# Side-chain changes in a nanobody against phosphoglycerate mutase

The target was 2,3-diphosphoglycerate-dependent phosphoglycerate mutase from Pseudomonadota.

Target sequence: MELVLIRHGQTRANAEGRYLGSLDLPLDITGLAQMWELAEELANDLPFDRLLCSPLLRARQSAELLGERLGLVPHIMPAFRERYVGCFEGLTQGEAAARYPDLWALNITRRWHLAPPGGEPLGAMAARLGAALESLSQEQQATRILLVAHGVVGRMCRALLEEGFSNFFERQLGNGDRIALTLTPGIMLHSWPVSD

Starting nanobody, numbered sequentially: QVQLQESGGGLVQAGGSLRLSCAASAALFNIDVMGWYRQAPGKERAAAAAAFPKGYRWAADSVKGRFTISRDNAKNTVYLQMNSLKPEDTAVYYCAAYIRGLNGFLYWGQGTQVTVSS

The two are predicted to dock like this:
Amino acid sequence: MELVLIRHGQTRANAEGRYLGSLDLPLDITGLAQMWELAEELANDLPFDRLLCSPLLRARQSAELLGERLGLVPHIMPAFRERYVGCFEGLTQGEAAARYPDLWALNITRRWHLAPPGGEPLGAMAARLGAALESLSQEQQATRILLVAHGVVGRMCRALLEEGFSNFFERQLGNGDRIALTLTPGIMLHSWPVSD
Amino acid sequence: QVQLQESGGGLVQAGGSLRLSCAASAALFNIDVMGWYRQAPGKERAAAAAAFPKGYRWAADSVKGRFTISRDNAKNTVYLQMNSLKPEDTAVYYCAAYIRGLNGFLYWGQGTQVTVSS
């Protein structure tokens, strides 16, 4: 089966270059336009059997717009929520560096087994996404699944299923971008780094 | 240059109605999305309603069923009918327009104050 993953449309925090994990911001008007344009493109593509989304508002709104055009009702999948980045939530990189210089010097957001205080390590996120992908791979009746999620979720799913983790930090996913991934029963996931 | 001109704001009692309008300048030939954003005191500016091509209309959950957006594409004008107004609807309401063909430029109006008294 095919999993097509969409990064939700733009929010104000994306436009301002701010860390955005569990902050539950809505789409801005650019994000609404991005999702409408994508919905028009997808309507001319092969049909989807299911529409899934992250529980966060920006993903739900994106999925609602896509679903309205595609004739699908979004189903919420909590495991596909974005990485919570703890005390960095809502800060720009400059603000995080100024406010938490010791954490910044550690390159804390790029550690697999550490996170900013209160946040989720990348390894923990990889584990929950790996479990969710394995569960989806067992759904033999679905041919094409549309999943609306987030930037780190998309990069993580691509790394787990196809690319591995050697270039994980080098490829970003823009708002409204999509990734097509293959899920097979009994999938073998790439391993993430066991140490920082 | 694109100019957006809002009108129709004001003071209204809770349960009342207002109709906002926003006209884009004649320099716009193809507006892809027009909508209304609002900014309540101490809060971030958030989308209230939007009108898309081909008749699709969207409204945020907080106003769904109470606010109705309509669009006159020939006049590049959008209207917001606001019914059953509540004190929490008090905000500055901004018209916004997105034009894909001009590098995705986003245009904002000056804003119009809506005040809902209890």

All structures and binding outcomes described here were computed predictions, not measurements.

## 1. Lys54 to Val, Arg100 to Lys

Changing Lys54 to Val in CDR2 and Arg100 to Lys in CDR3 weakened predicted binding. The original residues had formed salt bridges with the target's Glu40 and Glu37, respectively. Valine could not supply the first, but the variant had no reliable placement, and neither change could be blamed alone.

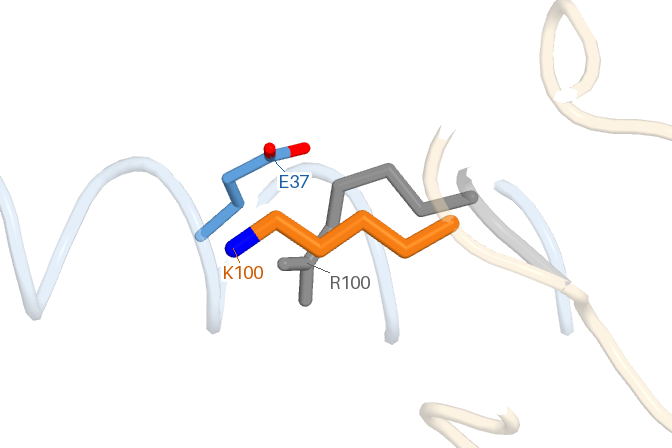
Arg100 to Lys beside target Glu37, with the old side chain gray, the new orange and the target blue. These views use one predicted model apiece and draw its polar contacts as dashes; the text counts only contacts that most of the models share.

## 2. Val33 to Gln, Tyr56 to Phe

With Val33 to Gln in CDR1 and Tyr56 to Phe in CDR2, the variant scored below the starting design. Val33 had rested against target Ile29 and Ala33, and Tyr56 against target Trp36, Leu65 and Glu68. A polar amide may have suited the first patch poorly, although the new contacts were too uncertain to read.

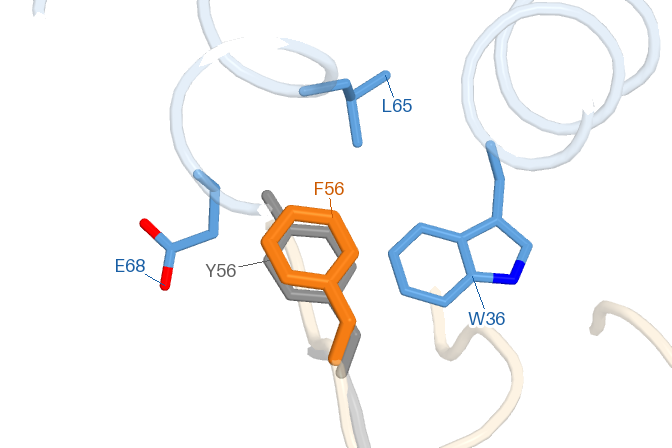
Tyr56 to Phe, overlaid on the earlier pose, with target Trp36, Leu65 and Glu68.

## 3. Trp58 to Phe

Predicted binding was weaker after Trp58 to Phe in CDR2. The indole had covered target Leu32 and Leu65. The smaller ring perhaps buried less of them, but no dependable complex emerged.

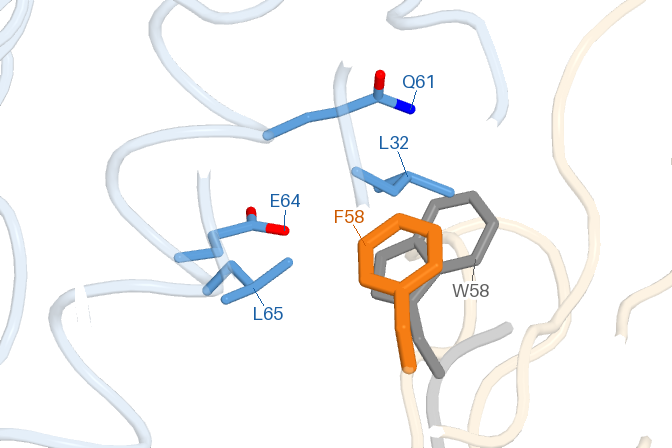
Trp58 to Phe with target Leu32, Gln61, Glu64 and Leu65.

## 4. Asn30 to Ser

Asn30 to Ser in CDR1 left predicted binding about the same. Neither side chain consistently touched the target, and the starting sequence remained the working design.

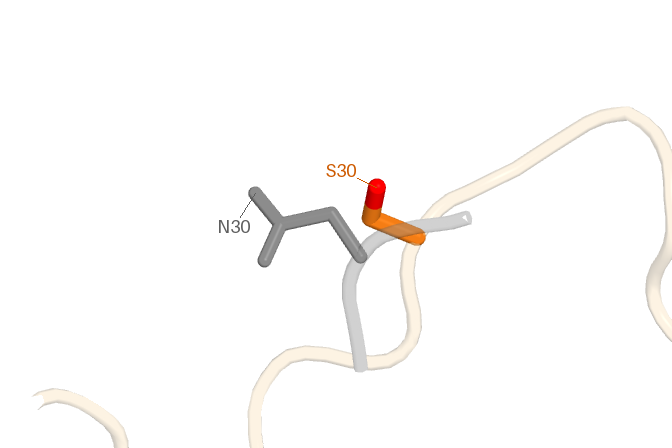
Asn30 to Ser, with no target residue close enough to draw.

## 5. Met34 to Ile

Met34 to Ile in CDR1 strengthened predicted binding and entered the working design. Neither residue made steady target contact, but binder Tyr56 gained packing against target Arg69. The branched side chain may have acted indirectly, by adjusting the support beneath the binding loops.

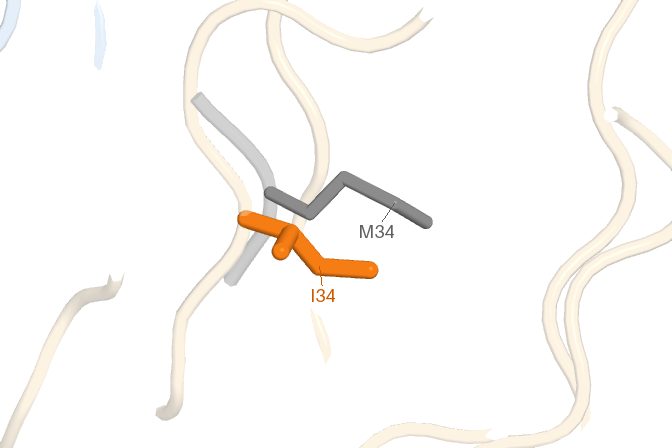
Met34 to Ile, with no target residue in drawing range.

## 6. Trp58 to Phe, Arg100 to Lys

A variant combining Trp58 to Phe with Arg100 to Lys scored about level with the working design and was not kept. Phe58 retained target Leu32 but exchanged Leu65 for Gln61, while Lys100 touched target Glu37 without the former salt bridge. Binder Lys64 switched its salt bridge from target Glu68 to Glu64, so gains and losses may have balanced.

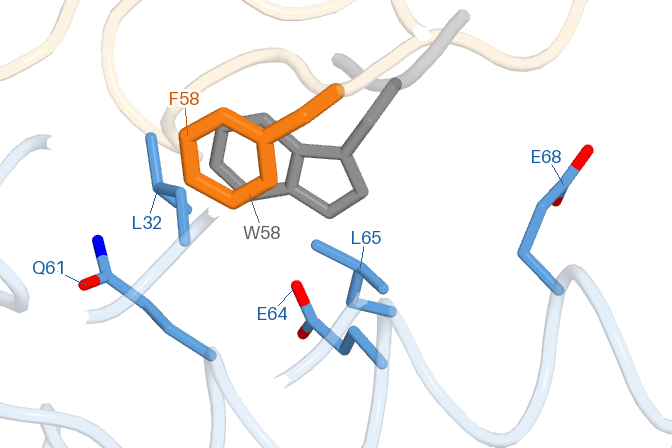
Trp58 to Phe with target Leu32, Gln61, Glu64, Leu65 and Glu68.

## 7. Trp58 to Phe

Made alone on the Ile34 working design, Trp58 to Phe gave far weaker predicted binding. The packing against target Leu32 and Leu65 gave way to an uncertain placement. Only Lys100 distinguished the previous variant from this one, suggesting that it helped the binder tolerate the smaller ring.

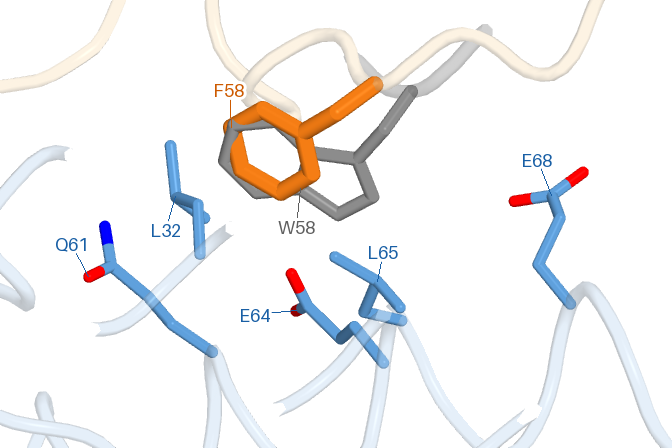
Trp58 to Phe beside target Leu32, Gln61, Glu64, Leu65 and Glu68.

## 8. Val33 to Gln, Phe52 to Gln

Val33 to Gln, paired with Phe52 to Gln in CDR2, scored below the working design. Phe52 had lain against target Leu32, Trp36 and Leu65, next to the patch covered by binder Val33. The nanobody now sat differently: Gln33 hydrogen-bonded to the backbone of target Gly119 and met Pro121, while Gln52 grazed target Leu114 and Ala115. The amides probably matched the original hydrophobic surface poorly.

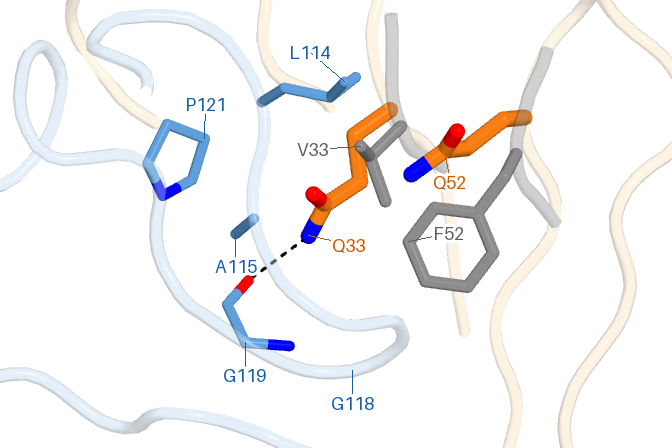
Phe52 to Gln and Val33 to Gln, with the old binder overlaid on the new pose, near target Leu114, Ala115, Gly118, Gly119 and Pro121.

## 9. Asp32 to Asn

Predicted binding became far weaker with Asp32 to Asn in CDR1. The aspartate had no persistent target partner and the variant could not be placed reliably, so the contacts did not explain the loss.

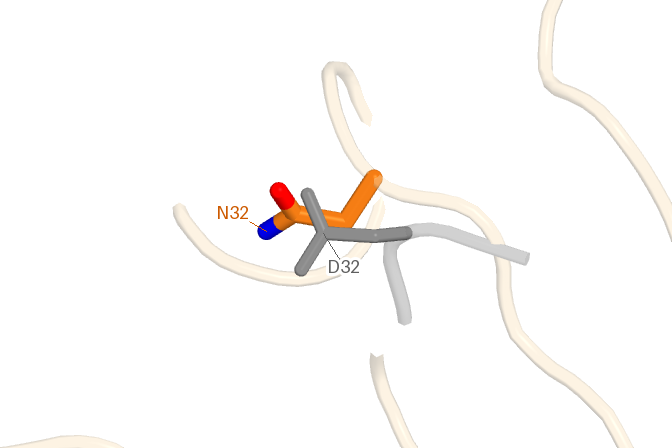
Asp32 to Asn, with no target residue near enough to show.

## 10. Leu106 to Val

Leu106 to Val in CDR3 scored above the working design and was carried forward. Both side chains met target Ile29, and the shorter may have fitted more comfortably. The gain came even though framework Tyr37 lost its packing and backbone hydrogen bond with target Asp28.

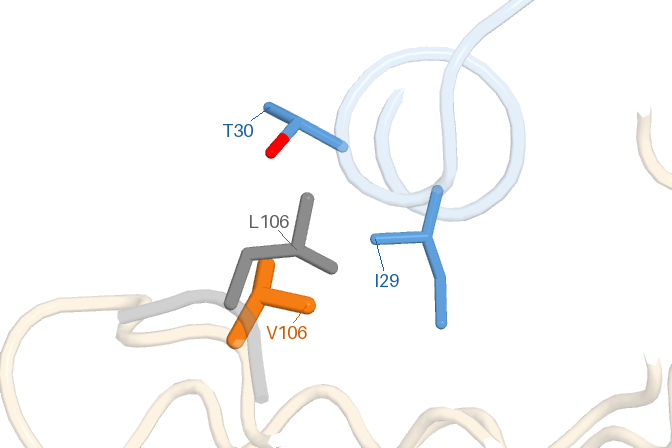
Leu106 to Val with target Ile29 and Thr30.

## 11. Val33 to Tyr, Ala96 to Phe

Together, Val33 to Tyr and the CDR3 change Ala96 to Phe weakened predicted binding. Tyr33 kept target Ala33, left Ile29 for Trp36 and hydrogen-bonded to Glu37. Phe96 pressed against target Ile29, which alanine had only brushed. Binder Tyr37 gained hydrogen bonds to the target backbone, while Tyr98 lost target Thr30. Crowding by the larger rings may have outweighed the added contacts.

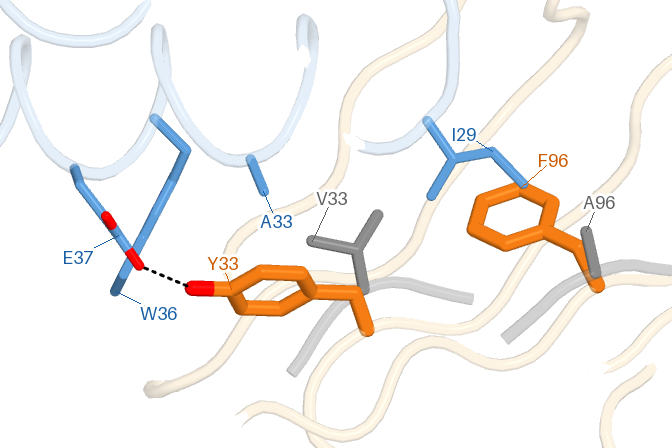
Val33 to Tyr and Ala96 to Phe with target Ile29, Ala33, Trp36 and Glu37.

## 12. Arg100 to Lys, Gly101 to Ser

Predicted binding was stronger with Arg100 to Lys and Gly101 to Ser in CDR3, and both joined the working design. Lysine preserved the packing and salt bridge with target Glu37, while position 101 made no lasting contact before or after. The contacts revealed neither the cause nor which change mattered.

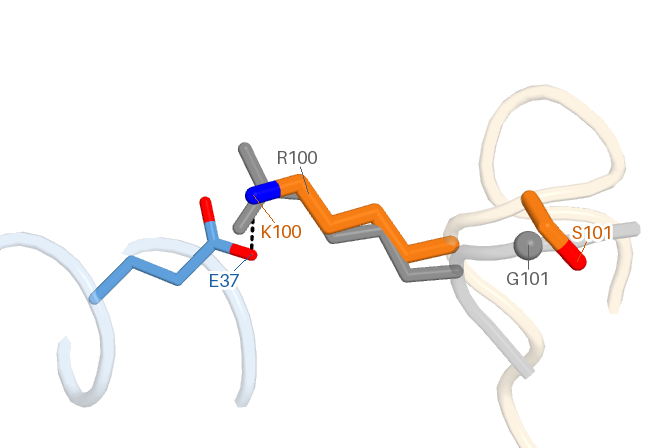
Arg100 to Lys and Gly101 to Ser with target Glu37.

## 13. Trp58 to Phe, Phe105 to Ala

The variant carrying Trp58 to Phe and, in CDR3, Phe105 to Ala scored above the working design and replaced it. Phe58 kept target Leu32 and Gln61 but lost Leu65, and binder Lys64 gained a salt bridge with target Glu64. Neither residue at 105 steadily touched the target. The bridge may have helped, although it had appeared in variant 6 without a net gain.

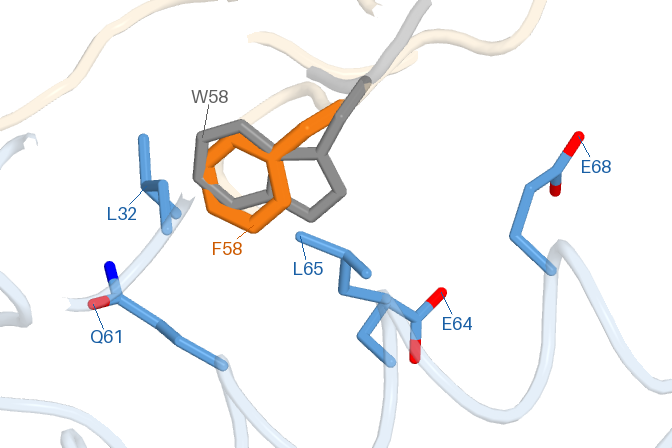
Trp58 to Phe among target Leu32, Gln61, Glu64, Leu65 and Glu68.

## 14. Pro53 to Arg, Lys54 to Ser

In CDR2, Pro53 to Arg and Lys54 to Ser strengthened predicted binding, and both were kept. Arg53 gave up proline's contact with target Trp36, but Ser54 now packed against that residue and hydrogen-bonded to it. Removing Lys54 sacrificed the bridge to target Glu40 while possibly relieving repulsion from target Arg69. Binder Tyr56 left Arg69 and, like Phe58, regained target Leu65, while Tyr37 bonded to the backbone of target Leu27.

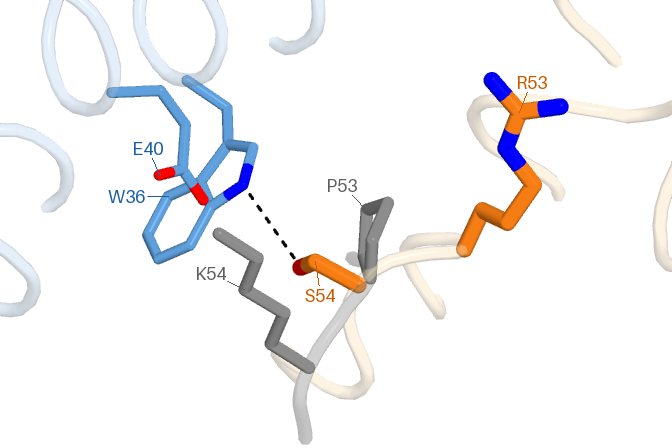
Lys54 to Ser and Pro53 to Arg with target Trp36 and Glu40.

## 15. Asn30 to Ser, Asn103 to Gly

Asn30 to Ser with Asn103 to Gly in CDR3 made little difference to predicted binding. Neither position engaged the target consistently before or after, and the working design stood.

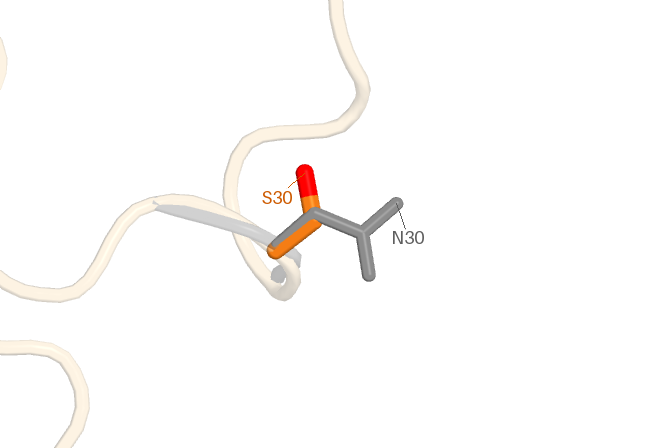
Asn30 to Ser, with no target residue close enough to appear.

## 16. Ser54 to Asp, Val106 to Leu

Ser54 to Asp and Val106 to Leu gave weaker predicted binding. Asp54 kept the interactions with target Trp36 and added a salt bridge to Arg69, and Leu106 still met target Ile29. However, binder Tyr37 lost its hydrogen bonds to the backbone of target Leu27 and Asp28, and Phe58 lost target Gln61. Variant 10 made leucine a plausible cause, leaving aspartate's own effect unknown.

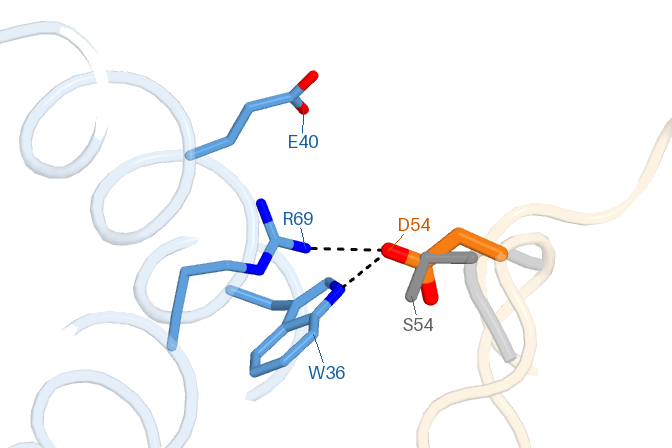
Ser54 to Asp with target Trp36, Glu40 and Arg69.

## 17. Val33 to Phe, Tyr56 to His

With Val33 to Phe and Tyr56 to His, the variant scored far below the working design. Phe33 kept target Ile29 but traded Ala33 for Leu32. His56 touched target Glu68 and Arg69, abandoning Trp36 and Leu65. Binder Phe52 and Ser54 also lost packing against target Leu32 and Trp36, respectively, suggesting a wider disturbance of the hydrophobic patch.

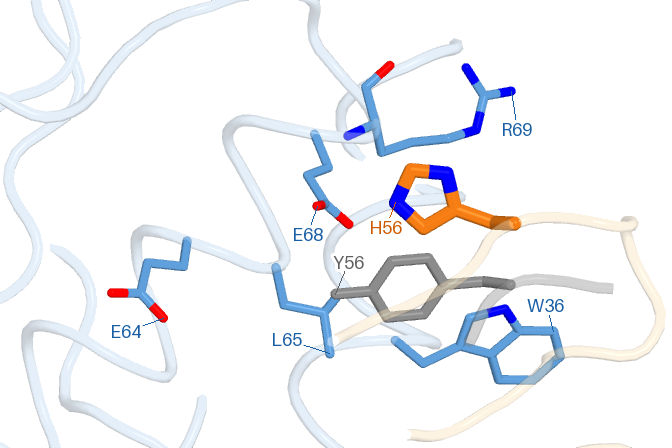
Tyr56 to His with target Trp36, Glu64, Leu65, Glu68 and Arg69.

## The final design

Variant 14 was the best overall, with a confidently modelled interface and far stronger predicted binding than the start. It carried Met34 to Ile, Pro53 to Arg, Lys54 to Ser, Trp58 to Phe, Arg100 to Lys, Gly101 to Ser, Phe105 to Ala and Leu106 to Val.

Final sequence: QVQLQESGGGLVQAGGSLRLSCAASAALFNIDVIGWYRQAPGKERAAAAAAFRSGYRFAADSVKGRFTISRDNAKNTVYLQMNSLKPEDTAVYYCAAYIKSLNGAVYWGQGTQVTVSS

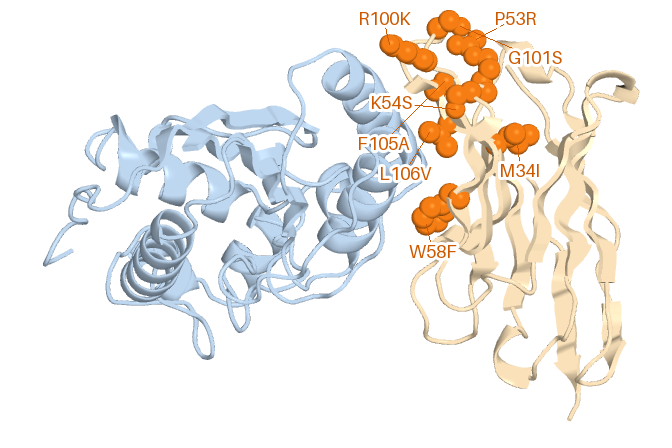
The final complex, with the target pale blue, the binder pale orange and side chains differing from the start as orange spheres.

## What the target asked of a binder

The predictions favored aromatic side chains at binder positions 52, 56 and 58 over the target's helical patch of Leu32, Trp36 and Leu65, with a small polar serine at 54 beside Trp36. Around target Ile29 they favored compact valines at 33 and 106, alongside binder Tyr98 and the backbone-binding Tyr37. Binder Lys100, Lys64 and Glu44 supplied opposite charges for target Glu37, Glu64 and Arg12, respectively. Binder Asp32 and Ile34 were preferred despite making no steady contact.

The predictions disfavored variants with glutamine or an aromatic ring at 33, although their companion changes at 52, 56 and 96 were never tested separately. They also argued against Asn32, and against Phe58 unless Lys100 accompanied it. Extra hydrogen bonds or salt bridges did not guarantee stronger predicted binding when the surrounding fit changed.